Side-chain swaps in a minibinder against a diguanylate cyclase

The starting design was a 79-residue helical minibinder set against a diguanylate cyclase from Gammaproteobacteria. Nothing here was measured, and every structure and outcome is a computed prediction.

Target sequence: MQYVTTPPLSLIAIDLDHFKAINDQYNHQVGDAVLKEFVHLVQKLLRPSDLLSRTGGEEFAVLLPDTDLEEAGQIAERLRQRLEHCVLAVERQQIRVTISLGVAQYHHPNETIKDWFNSADTLLYRAKRNGRNRVEVEPH

Starting binder sequence: DDDDDDDRRYIAFILAWAFRRARRNAGDLSISELAKEAIAILKRYLPGILEAIEKLRKKLDAEELRDLAKMAIEFVLNQ

Backbone model:
């Protein structure tokens, strides 16, 4: 009997909560420093095989190879909790920021790449609508 | 409206990942061997990706293809 072994692949879409308010309350220099510290924190929590990239002004995506939906959800929740309990010391300020996250696994073979990315984005939007500072995971 | 731009970004992100992983797996590859390794990674993880890439390639001229490659490089550099 031959296994069909397409390894799991998951995606986390991330937005920094109320990032405009940080820029408005302080300035762009503080906002930029917050983004840099966010990236440093996330990179420390990710595996070497994972890819974090900025997809917009305050938007990020994480590609998780060899990671099913349950594992991806756990990683996303770990990121959320670490940032929630972290005080970012940036530009002589002490800043708390949270993130909202949407998590989707790529579903072979019937899902397109566009559908997969859109699922993560839709879940991210739902996390923001449902109060921010939360992970929304694709339903089974 | 601009579904092709969204497709380009998604594909650039996936290509960046596949190339980065190919380079890490094998280190000092020629460009030809790197491309073969990246294609193998794509086929393994995303069986339908090559079809999606081919559909996108048919829509792009040479300048647009260079822009796609630049996007993928940007994703790698925005580590």
């Amino acid at each position: 009997m031959q296994y069909v072994t397409t390894p799991p692949l998951s995606l986390i879409a991330i937005d920094l909560d109320h990032f405009k308010a940080i820029n408005d309350q302080y300035n762009h220099q503080v906002g930029d420093a917050v983004l840099k510290e966010f990236v440093h924190l996330v990179q420390k929590l990710l595996r070497p095989s994972d890819l974090l990239s900025r997809t917009g002004g305050e938007e990020f995506a994480v590609l998780l190879p060899d990671t099913d939906l349950e594992e991806a959800g756990q990683i996303a929740e770990r990121l959320r909790q670490r940032l929630e309990h972290c005080v970012l010391a940036v530009e002589r300020q002490q800043i708390r920021v949270t993130i909202s996250l949407g998590v989707a696994q790529y579903h072979h073979p019937n899902e397109t790449i566009k559908d997969w990315f859109n699922s993560a984005d839709t879940l991210l939007y739902r996390a923001k609508r449902n109060g921010r500072n939360r992970v929304e995971v694709e339903p089974h | 409206d601009d579904d092709d731009d969204d497709d380009r970004r998604y594909i650039a992100f996936i290509l960046a990942w596949a190339f980065r992983r190919a380079r890490r797996n094998a280190g000092d590859l020629s460009i030809s061997e790197l491309a073969k390794e990246a294609i193998a990674i794509l086929k393994r993880y995303l069986p339908g990706i090559l079809e999606a890439i081919e559909k996108l390639r048919k829509k792009l001229d040479a300048e647009e293809l260079r822009d796609l490659a630049k996007m993928a490089i940007e994703f790698v550099l925005n580590q």

The binder's first helix laid Y10, F13, I14 and W17 across a largely nonpolar target surface that included strand residues L51, A61 and L63 and helix residue F117. Farther along, binder R20, R21 and R24 made polar contacts with the target's loops. Binder Y45, at the end of helix 2, and L46, in the following loop, covered target L9, while binder F75 and Q79 reached target S53 and L51. Each mutant was built on the best design so far, called the parent sequence, and all swaps were in the binder.

1. I14V/R44Y. I14, in helix 1, lay against target L63 and F117, and R44, in helix 2, against target P7. Predicted affinity decreased relative to the parent sequence. Y44 still met P7, but V14 no longer reached L63. Either the shorter side chain or the loss of arginine's charge could have been responsible.

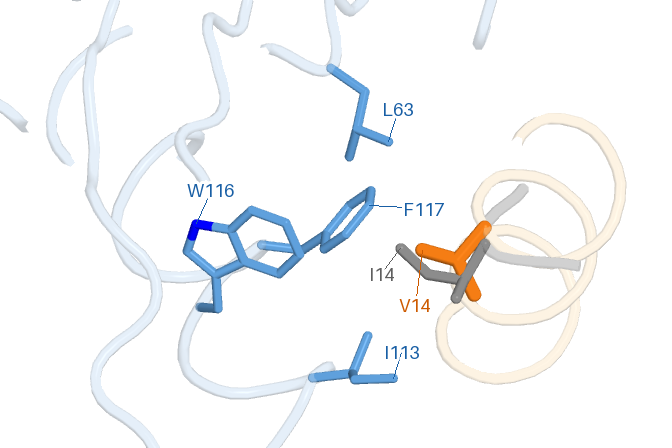
The I14V swap near target L63, I113, W116 and F117, with the old side chain gray, the new one orange and target residues blue. Each close-up shows one of several predicted models, with close polar atoms joined by dashes; the text counts only contacts that most of the models share.

2. W17F/R20K. W17 covered target L51, L63 and P65, while R20 touched L51 and hydrogen-bonded to the backbone of target P48 and D50. With these swaps introduced, modelled binding stayed about the same, and the parent sequence was retained. Both new residues lost L51, but F17 kept L63 and P65, and K20 kept the hydrogen bonds. An aromatic ring and a positive charge apparently preserved most of the original function.

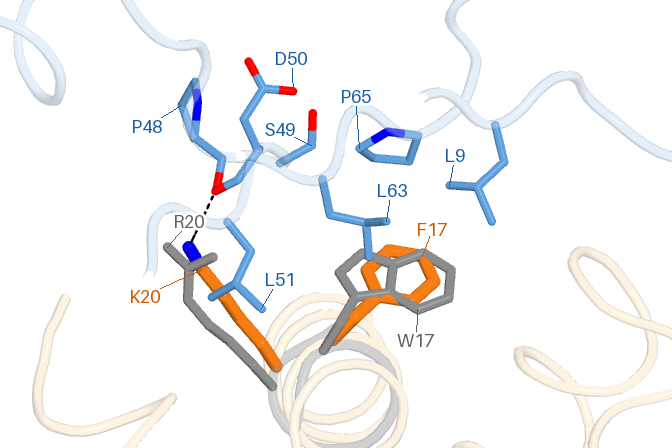
W17F/R20K beside target P48, D50, L51, L63 and P65.

3. Y10F/F75L. Y10 rested on target K114 and F117 and hydrogen-bonded to target N118; F75, in helix 4, rested on target S53. The pair left the design a weaker binder by prediction. F10 kept the packing but had no hydroxyl for N118, and L75 only grazed target S53 and R54. The lost ring at 75 was a plausible cause, though it was not tested alone.

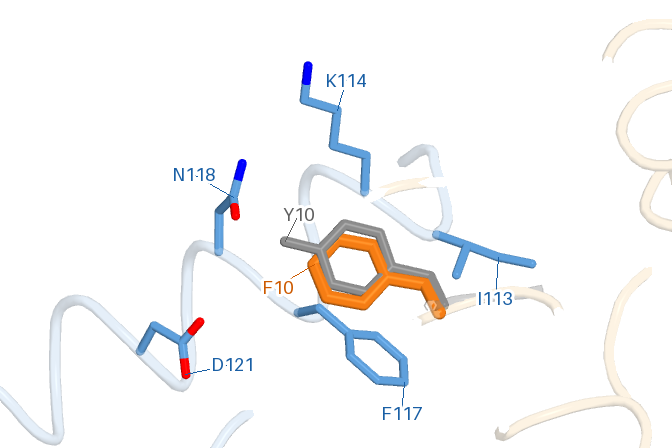
Y10F beside target K114, F117 and N118.

4. R24H/Y45W. R24 touched target S49 and hydrogen-bonded to the backbone of target P48. Y45 sat among target P7, L9 and D66, with hydrogen bonds to D66 and, through its backbone, to target H108. Predicted affinity fell far below that of the parent sequence. The mutant could not be placed reliably on the target, so no contacts were available to explain the drop.

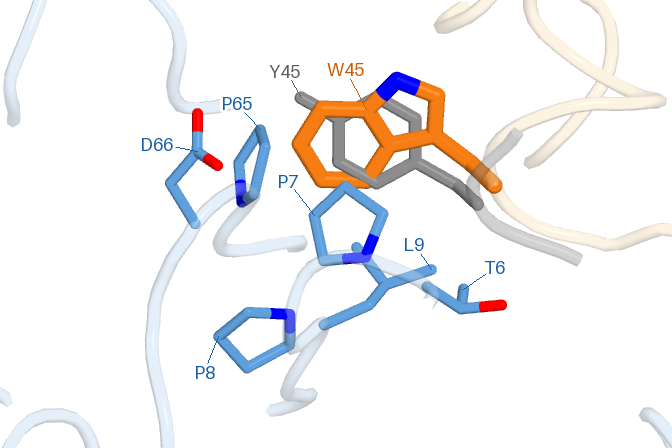
Y45W among target P7, L9, P65 and D66.

5. R9H/W17L. Binder R9 only brushed target T55, whereas W17 spanned target L51, L63 and P65. Once these swaps were in, computed binding weakened sharply, and again no dependable bound arrangement emerged. Since phenylalanine had been tolerated at 17, that position may need a broad aromatic face, but H9 could also have contributed.

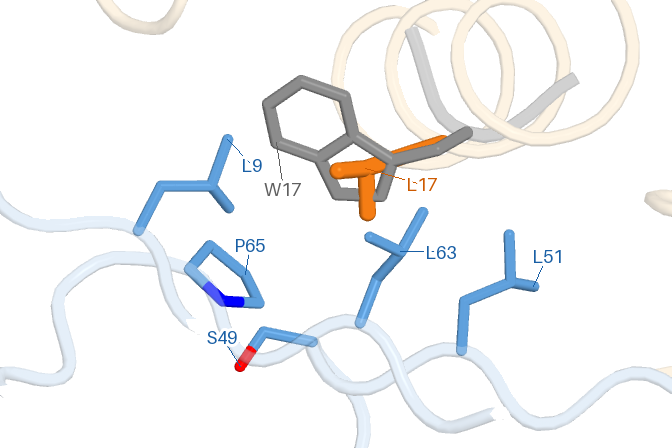
W17L near target L51, L63 and P65.

6. R24K/Q79R. R24 contacted target P48 and S49, and the terminal Q79 leaned on target L51. The swaps left an about equally good binder in the model and were not kept. K24 preserved the hydrogen bond to the P48 backbone but lost S49, and R79 found no lasting partner. The two lost contacts seemed to matter little.

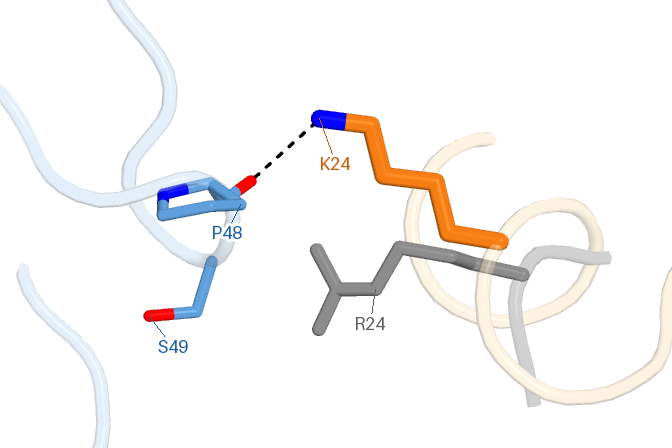
R24K beside target P48 and S49.

7. A52Q/Q79A. Binder A52, in helix 3, had no consistent contact with the target, and Q79 touched target L51. Predicted affinity increased, and this mutant became the parent sequence. Q52 lay against target T112 and hydrogen-bonded to the backbone of target I113, while A79 only skimmed target Q43, L51 and L52. Glutamine's reach and amide group offered the likelier explanation, although the swaps were not separated.

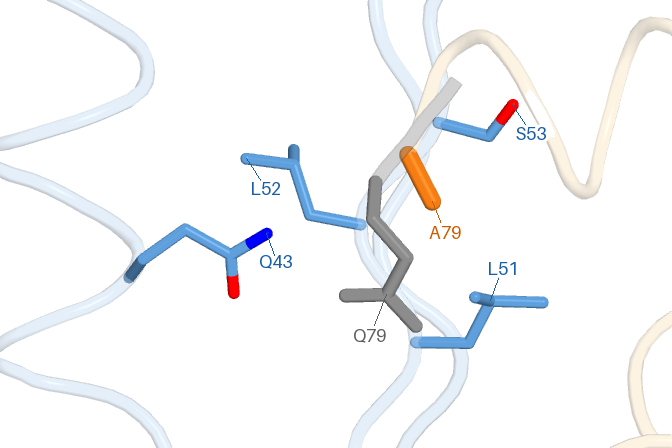
Q79A near target Q43, L51, L52 and S53.

8. Y10A/R20K. Y10 contacted target K114, F117 and N118, and R20 by now touched only target L51. With both changed, expected binding stayed about the same, so the parent sequence stood. A10 retained just F117, K20 retained L51, and binder D7 came against K114. The tyrosine ring and its hydrogen bond thus looked dispensable, which pointed toward F75L as the liability in mutant 3.

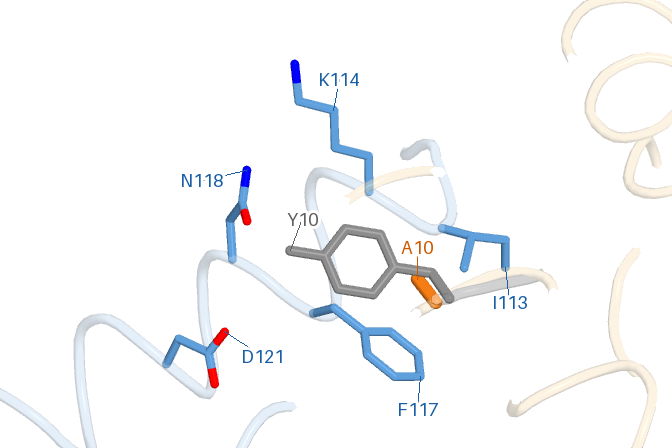
Y10A beside target K114, F117 and N118.

9. R24Q/Y45W. R24 lay on target P48, and Y45 contacted target P7, L9, P65 and D66, hydrogen-bonding to the last. The combination left a much weaker predicted binder. W45 kept those four neighbors but lost the hydrogen bond, Q24 hardly reached P48, and binder I14 lost target W116. Both Y45W mutants had fared very poorly, suggesting a need for the tyrosine hydroxyl, but both had also removed the positive charge at 24.

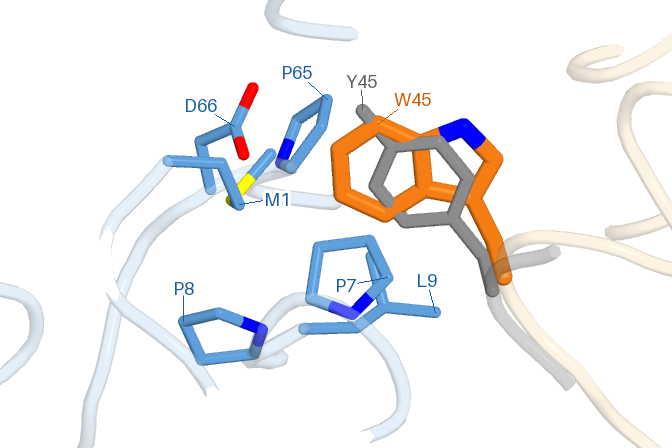
Y45W among target P7, P8, L9, P65 and D66.

10. Y10L/F13M. Y10 met target K114, F117 and N118, while F13 sat centrally on target L51, S53, A61, L63 and F117. Modelled affinity dropped steeply relative to the parent sequence. L10 touched target I113 and F117, and M13 kept only S53 and F117. Binder I14 also lost target W116 and F117, and binder R9 lost a hydrogen bond to the target T55 backbone. As position 10 had tolerated alanine, the likelier cause was that flexible methionine could not replace the ring over the target's strands.

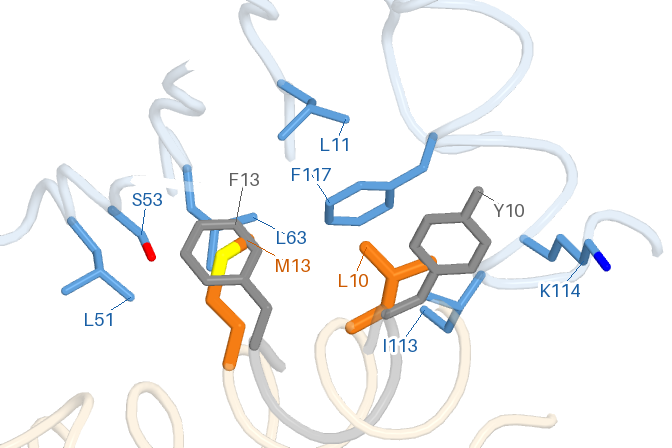
Y10L/F13M near target L51, S53, L63, I113 and F117.

11. D3E/Y10A/L46I. D3, near the start of helix 1, had no stable target partner. Y10 contacted target K114, F117 and N118, and L46 lay on target L9, Y106 and I113. With all three introduced, predicted binding improved, giving a new parent sequence. E3 formed a salt bridge with K114, binder D7 also met that lysine, A10 kept F117, and I46 kept all three of leucine's partners. Acidic side chains gathering at K114 may have supplied the gain, though R9 lost its hydrogen bond to target T55 and no swap was isolated.

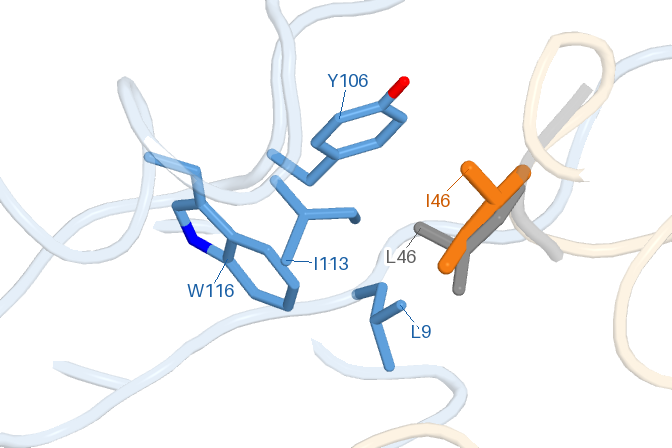
L46I beside target L9, Y106, I113 and W116.

12. E3D/F13Y. E3 was paired with target K114, and F13 covered target L51, S53, A61, L63 and F117. The swaps left a comparable binder by computation and were set aside. D3 kept the salt bridge with less packing. Y13 hydrogen-bonded to the backbone of L51, A61 and L63 but no longer packed against L63. The new bonds may only have repaid the cost of burying a hydroxyl.

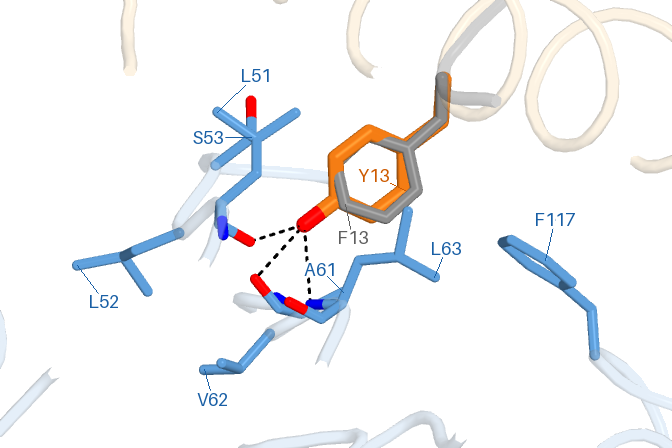
F13Y over target L51, S53, A61, L63 and F117.

13. F13W/R21I/I46V. F13 occupied the central patch, R21 formed a salt bridge with target D66, and I46 touched target L9, Y106 and I113. Predicted affinity decreased relative to the parent sequence. W13 added target L11 and V62 and a hydrogen bond to target S53, but I21 traded the salt bridge for contact with target S49, and V46 lost L9. Binder I14 and I49 also lost target F117 and I113, respectively. These losses presumably outweighed the larger ring's reach and new hydrogen bonds from binder W17 and Q52.

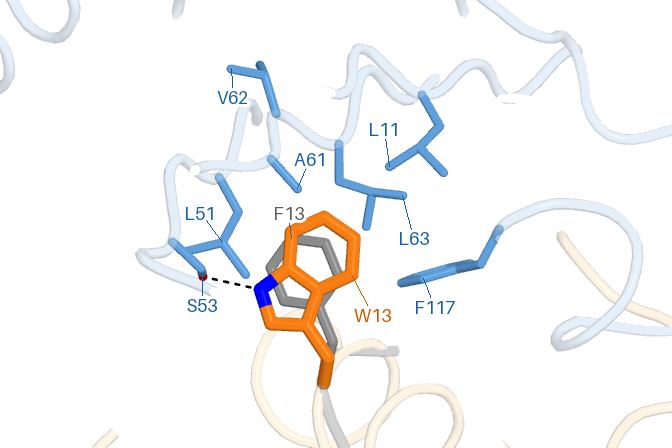
F13W over target L11, L51, S53, V62, L63 and F117.

14. D7E/V76G. D7 touched target K114 and formed a salt bridge with it, while V76, in helix 4, made no regular target contact. When these swaps were introduced, modelled binding improved, and both were carried forward. E7 stayed against K114 without the salt bridge, and G76 remained out of contact. Binder F75, however, gained a backbone hydrogen bond to target S53 and contact with target T55. Glycine may have loosened the helix end enough for its neighbor to settle there.

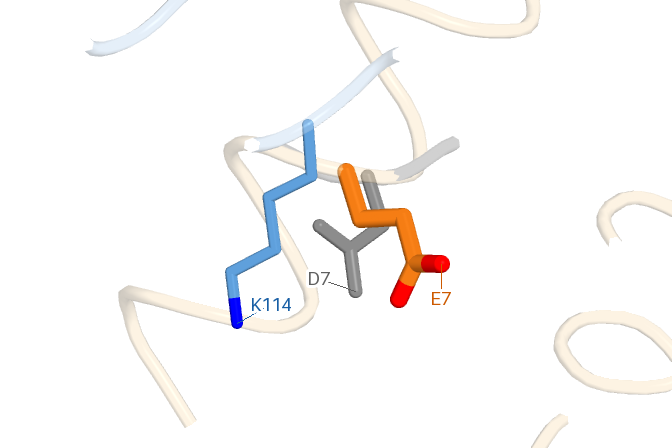
D7E beside target K114.

15. E7D/Q52A/F75Y. E7 lay on target K114, Q52 engaged target T112 and the I113 backbone, and F75 held target S53 and T55. The three swaps left a weaker binder in the prediction. D7 still met K114, but A52 made no lasting contact, and Y75 lost T55 and the backbone hydrogen bond to S53. Binder I11 and I14 also came away from I113. Two attachment points had eroded together, so neither could be singled out.

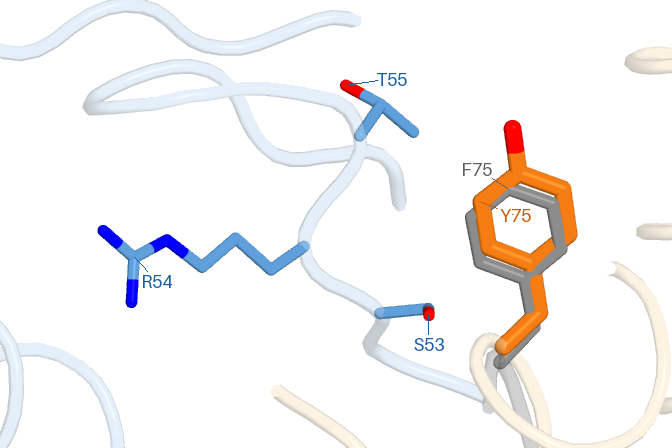
F75Y near target S53, R54 and T55.

16. I14V/R44K. I14 now touched target L63, I113, W116 and F117, and R44 touched target P7. Computed affinity roughly matched that of the parent sequence, which was retained. V14 kept only I113 and F117, and K44 kept P7. Valine being tolerated here cast suspicion on R44Y in mutant 1, although the parent sequence had changed since then.

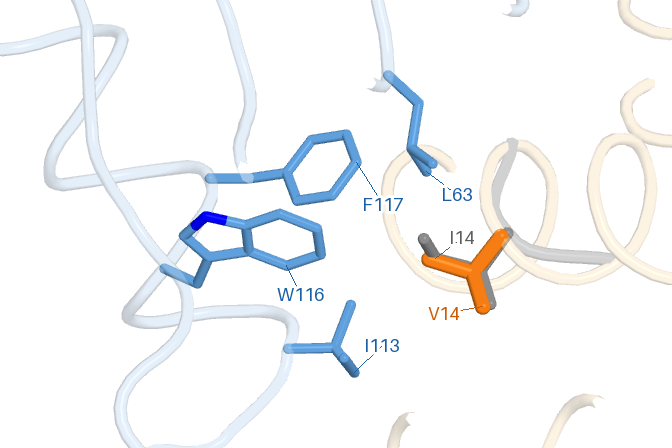
I14V near target L63, I113, W116 and F117.

17. F13Q/R20A. F13 contacted target L11, L51, S53, A61, L63 and F117, and R20 contacted L51. With these replaced, predicted binding weakened. Q13 reached only F117, A20 had no steady partner, and binder F75 lost its backbone hydrogen bond to S53. A polar amide was probably a poor cover for this mostly nonpolar patch, and shortening residue 20 further exposed L51.

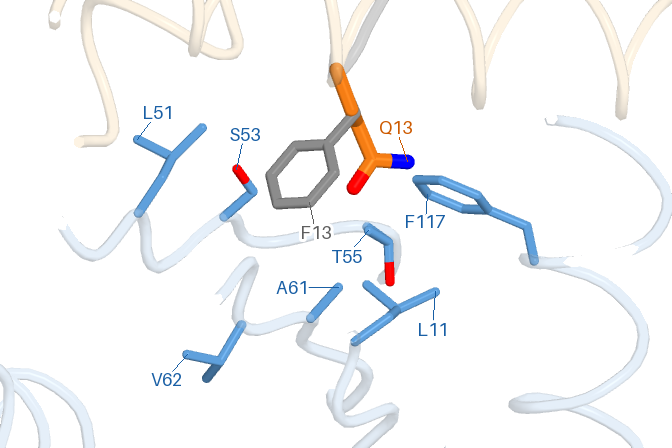
F13Q near target L11, L51, S53, A61 and F117.

18. I49A/N78G. I49, in helix 3, rested on target I113, and N78, in the tail, on target S53. The pair left a stronger predicted binder and entered the parent sequence. Both new residues made only glancing contact, but binder Q52 gained packing on I113, and binder A79 settled against target L52 and S53. Removing bulk, and adding flexibility to the tail, may have let these neighbors approach more closely.

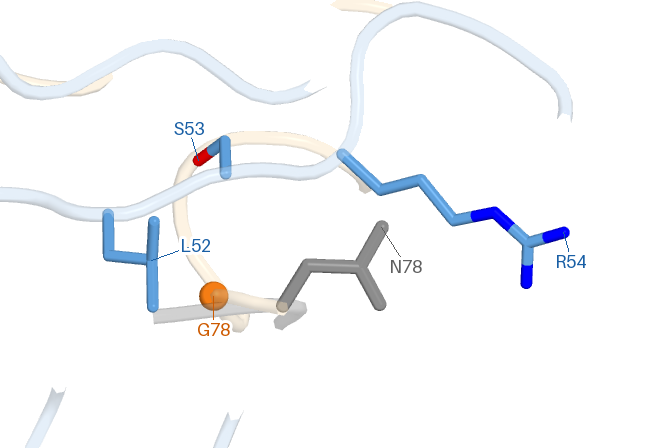
N78G near target L52, S53 and R54.

19. I14A/D61T. I14 lay against target L63, I113, W116 and F117, while binder D61, in a loop, had no persistent target contact. Expected affinity was about level with that of the parent sequence, and the swaps were not adopted. A14 kept only I113, which binder A10 now also touched, and T61 stayed out of contact. The contacts did not explain why so much lost packing cost so little.

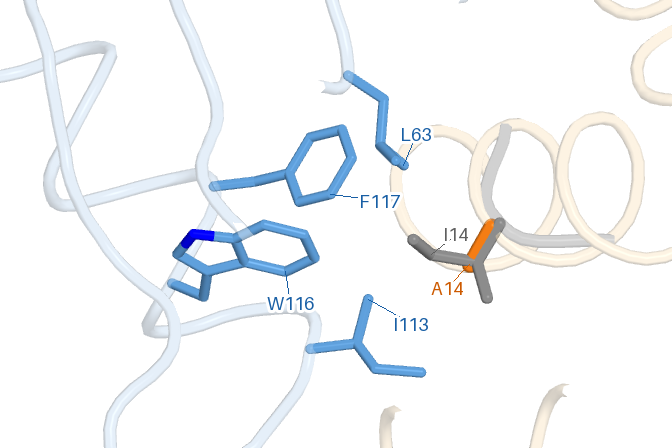
I14A near target L63, I113, W116 and F117.

The best design overall was mutant 18, which carried D3E/D7E/Y10A/L46I/I49A/A52Q/V76G/N78G/Q79A. It was predicted to bind far better than the starting design, with a confidently modelled interface. Its terminal A79 lay against target V39, L52, S53 and F60 and made a backbone-to-backbone hydrogen bond with L52.

Final binder sequence: DDEDDDERRAIAFILAWAFRRARRNAGDLSISELAKEAIAILKRYIPGALEQIEKLRKKLDAEELRDLAKMAIEFGLGA

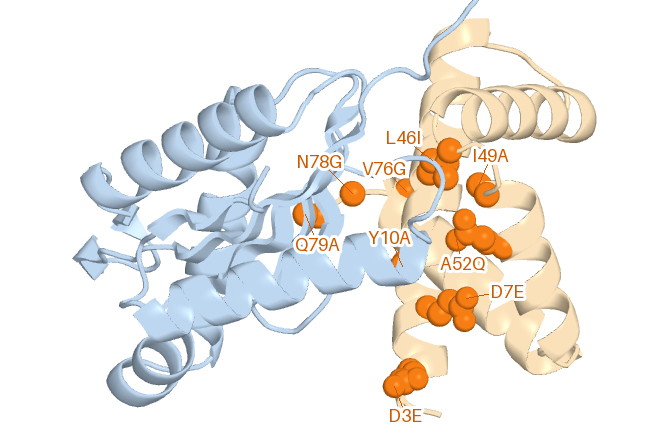
The final complex, with the target pale blue, the binder pale orange and side chains that differ from the start as orange spheres.

For this target, the predictions favored aromatic rings over the nonpolar patch around target L51 and L63: phenylalanine or tyrosine at binder 13, and tryptophan or phenylalanine at 17. Around that core they favored binder Y45 and R21 facing target D66, leucine or isoleucine at binder 46 against target L9, Y106 and I113, and binder F75 on target S53 and T55. Acidic residues at binder 3 and 7 suited target K114, and glutamine at binder 52 suited the target I113 backbone. Small residues at binder 10, 49, 76, 78 and 79 accompanied the gains, while position 14 tolerated shortening in later designs and lysine could replace arginine at 20, 24 and 44.

The predictions disfavored mutants with nonaromatic residues at binder 13 or 17, tryptophan at 45, replacements for F75, or loss of the positive charge at 20, 21, 24 or 44. Because every swap came with at least one other, these preferences remained inferences from combinations.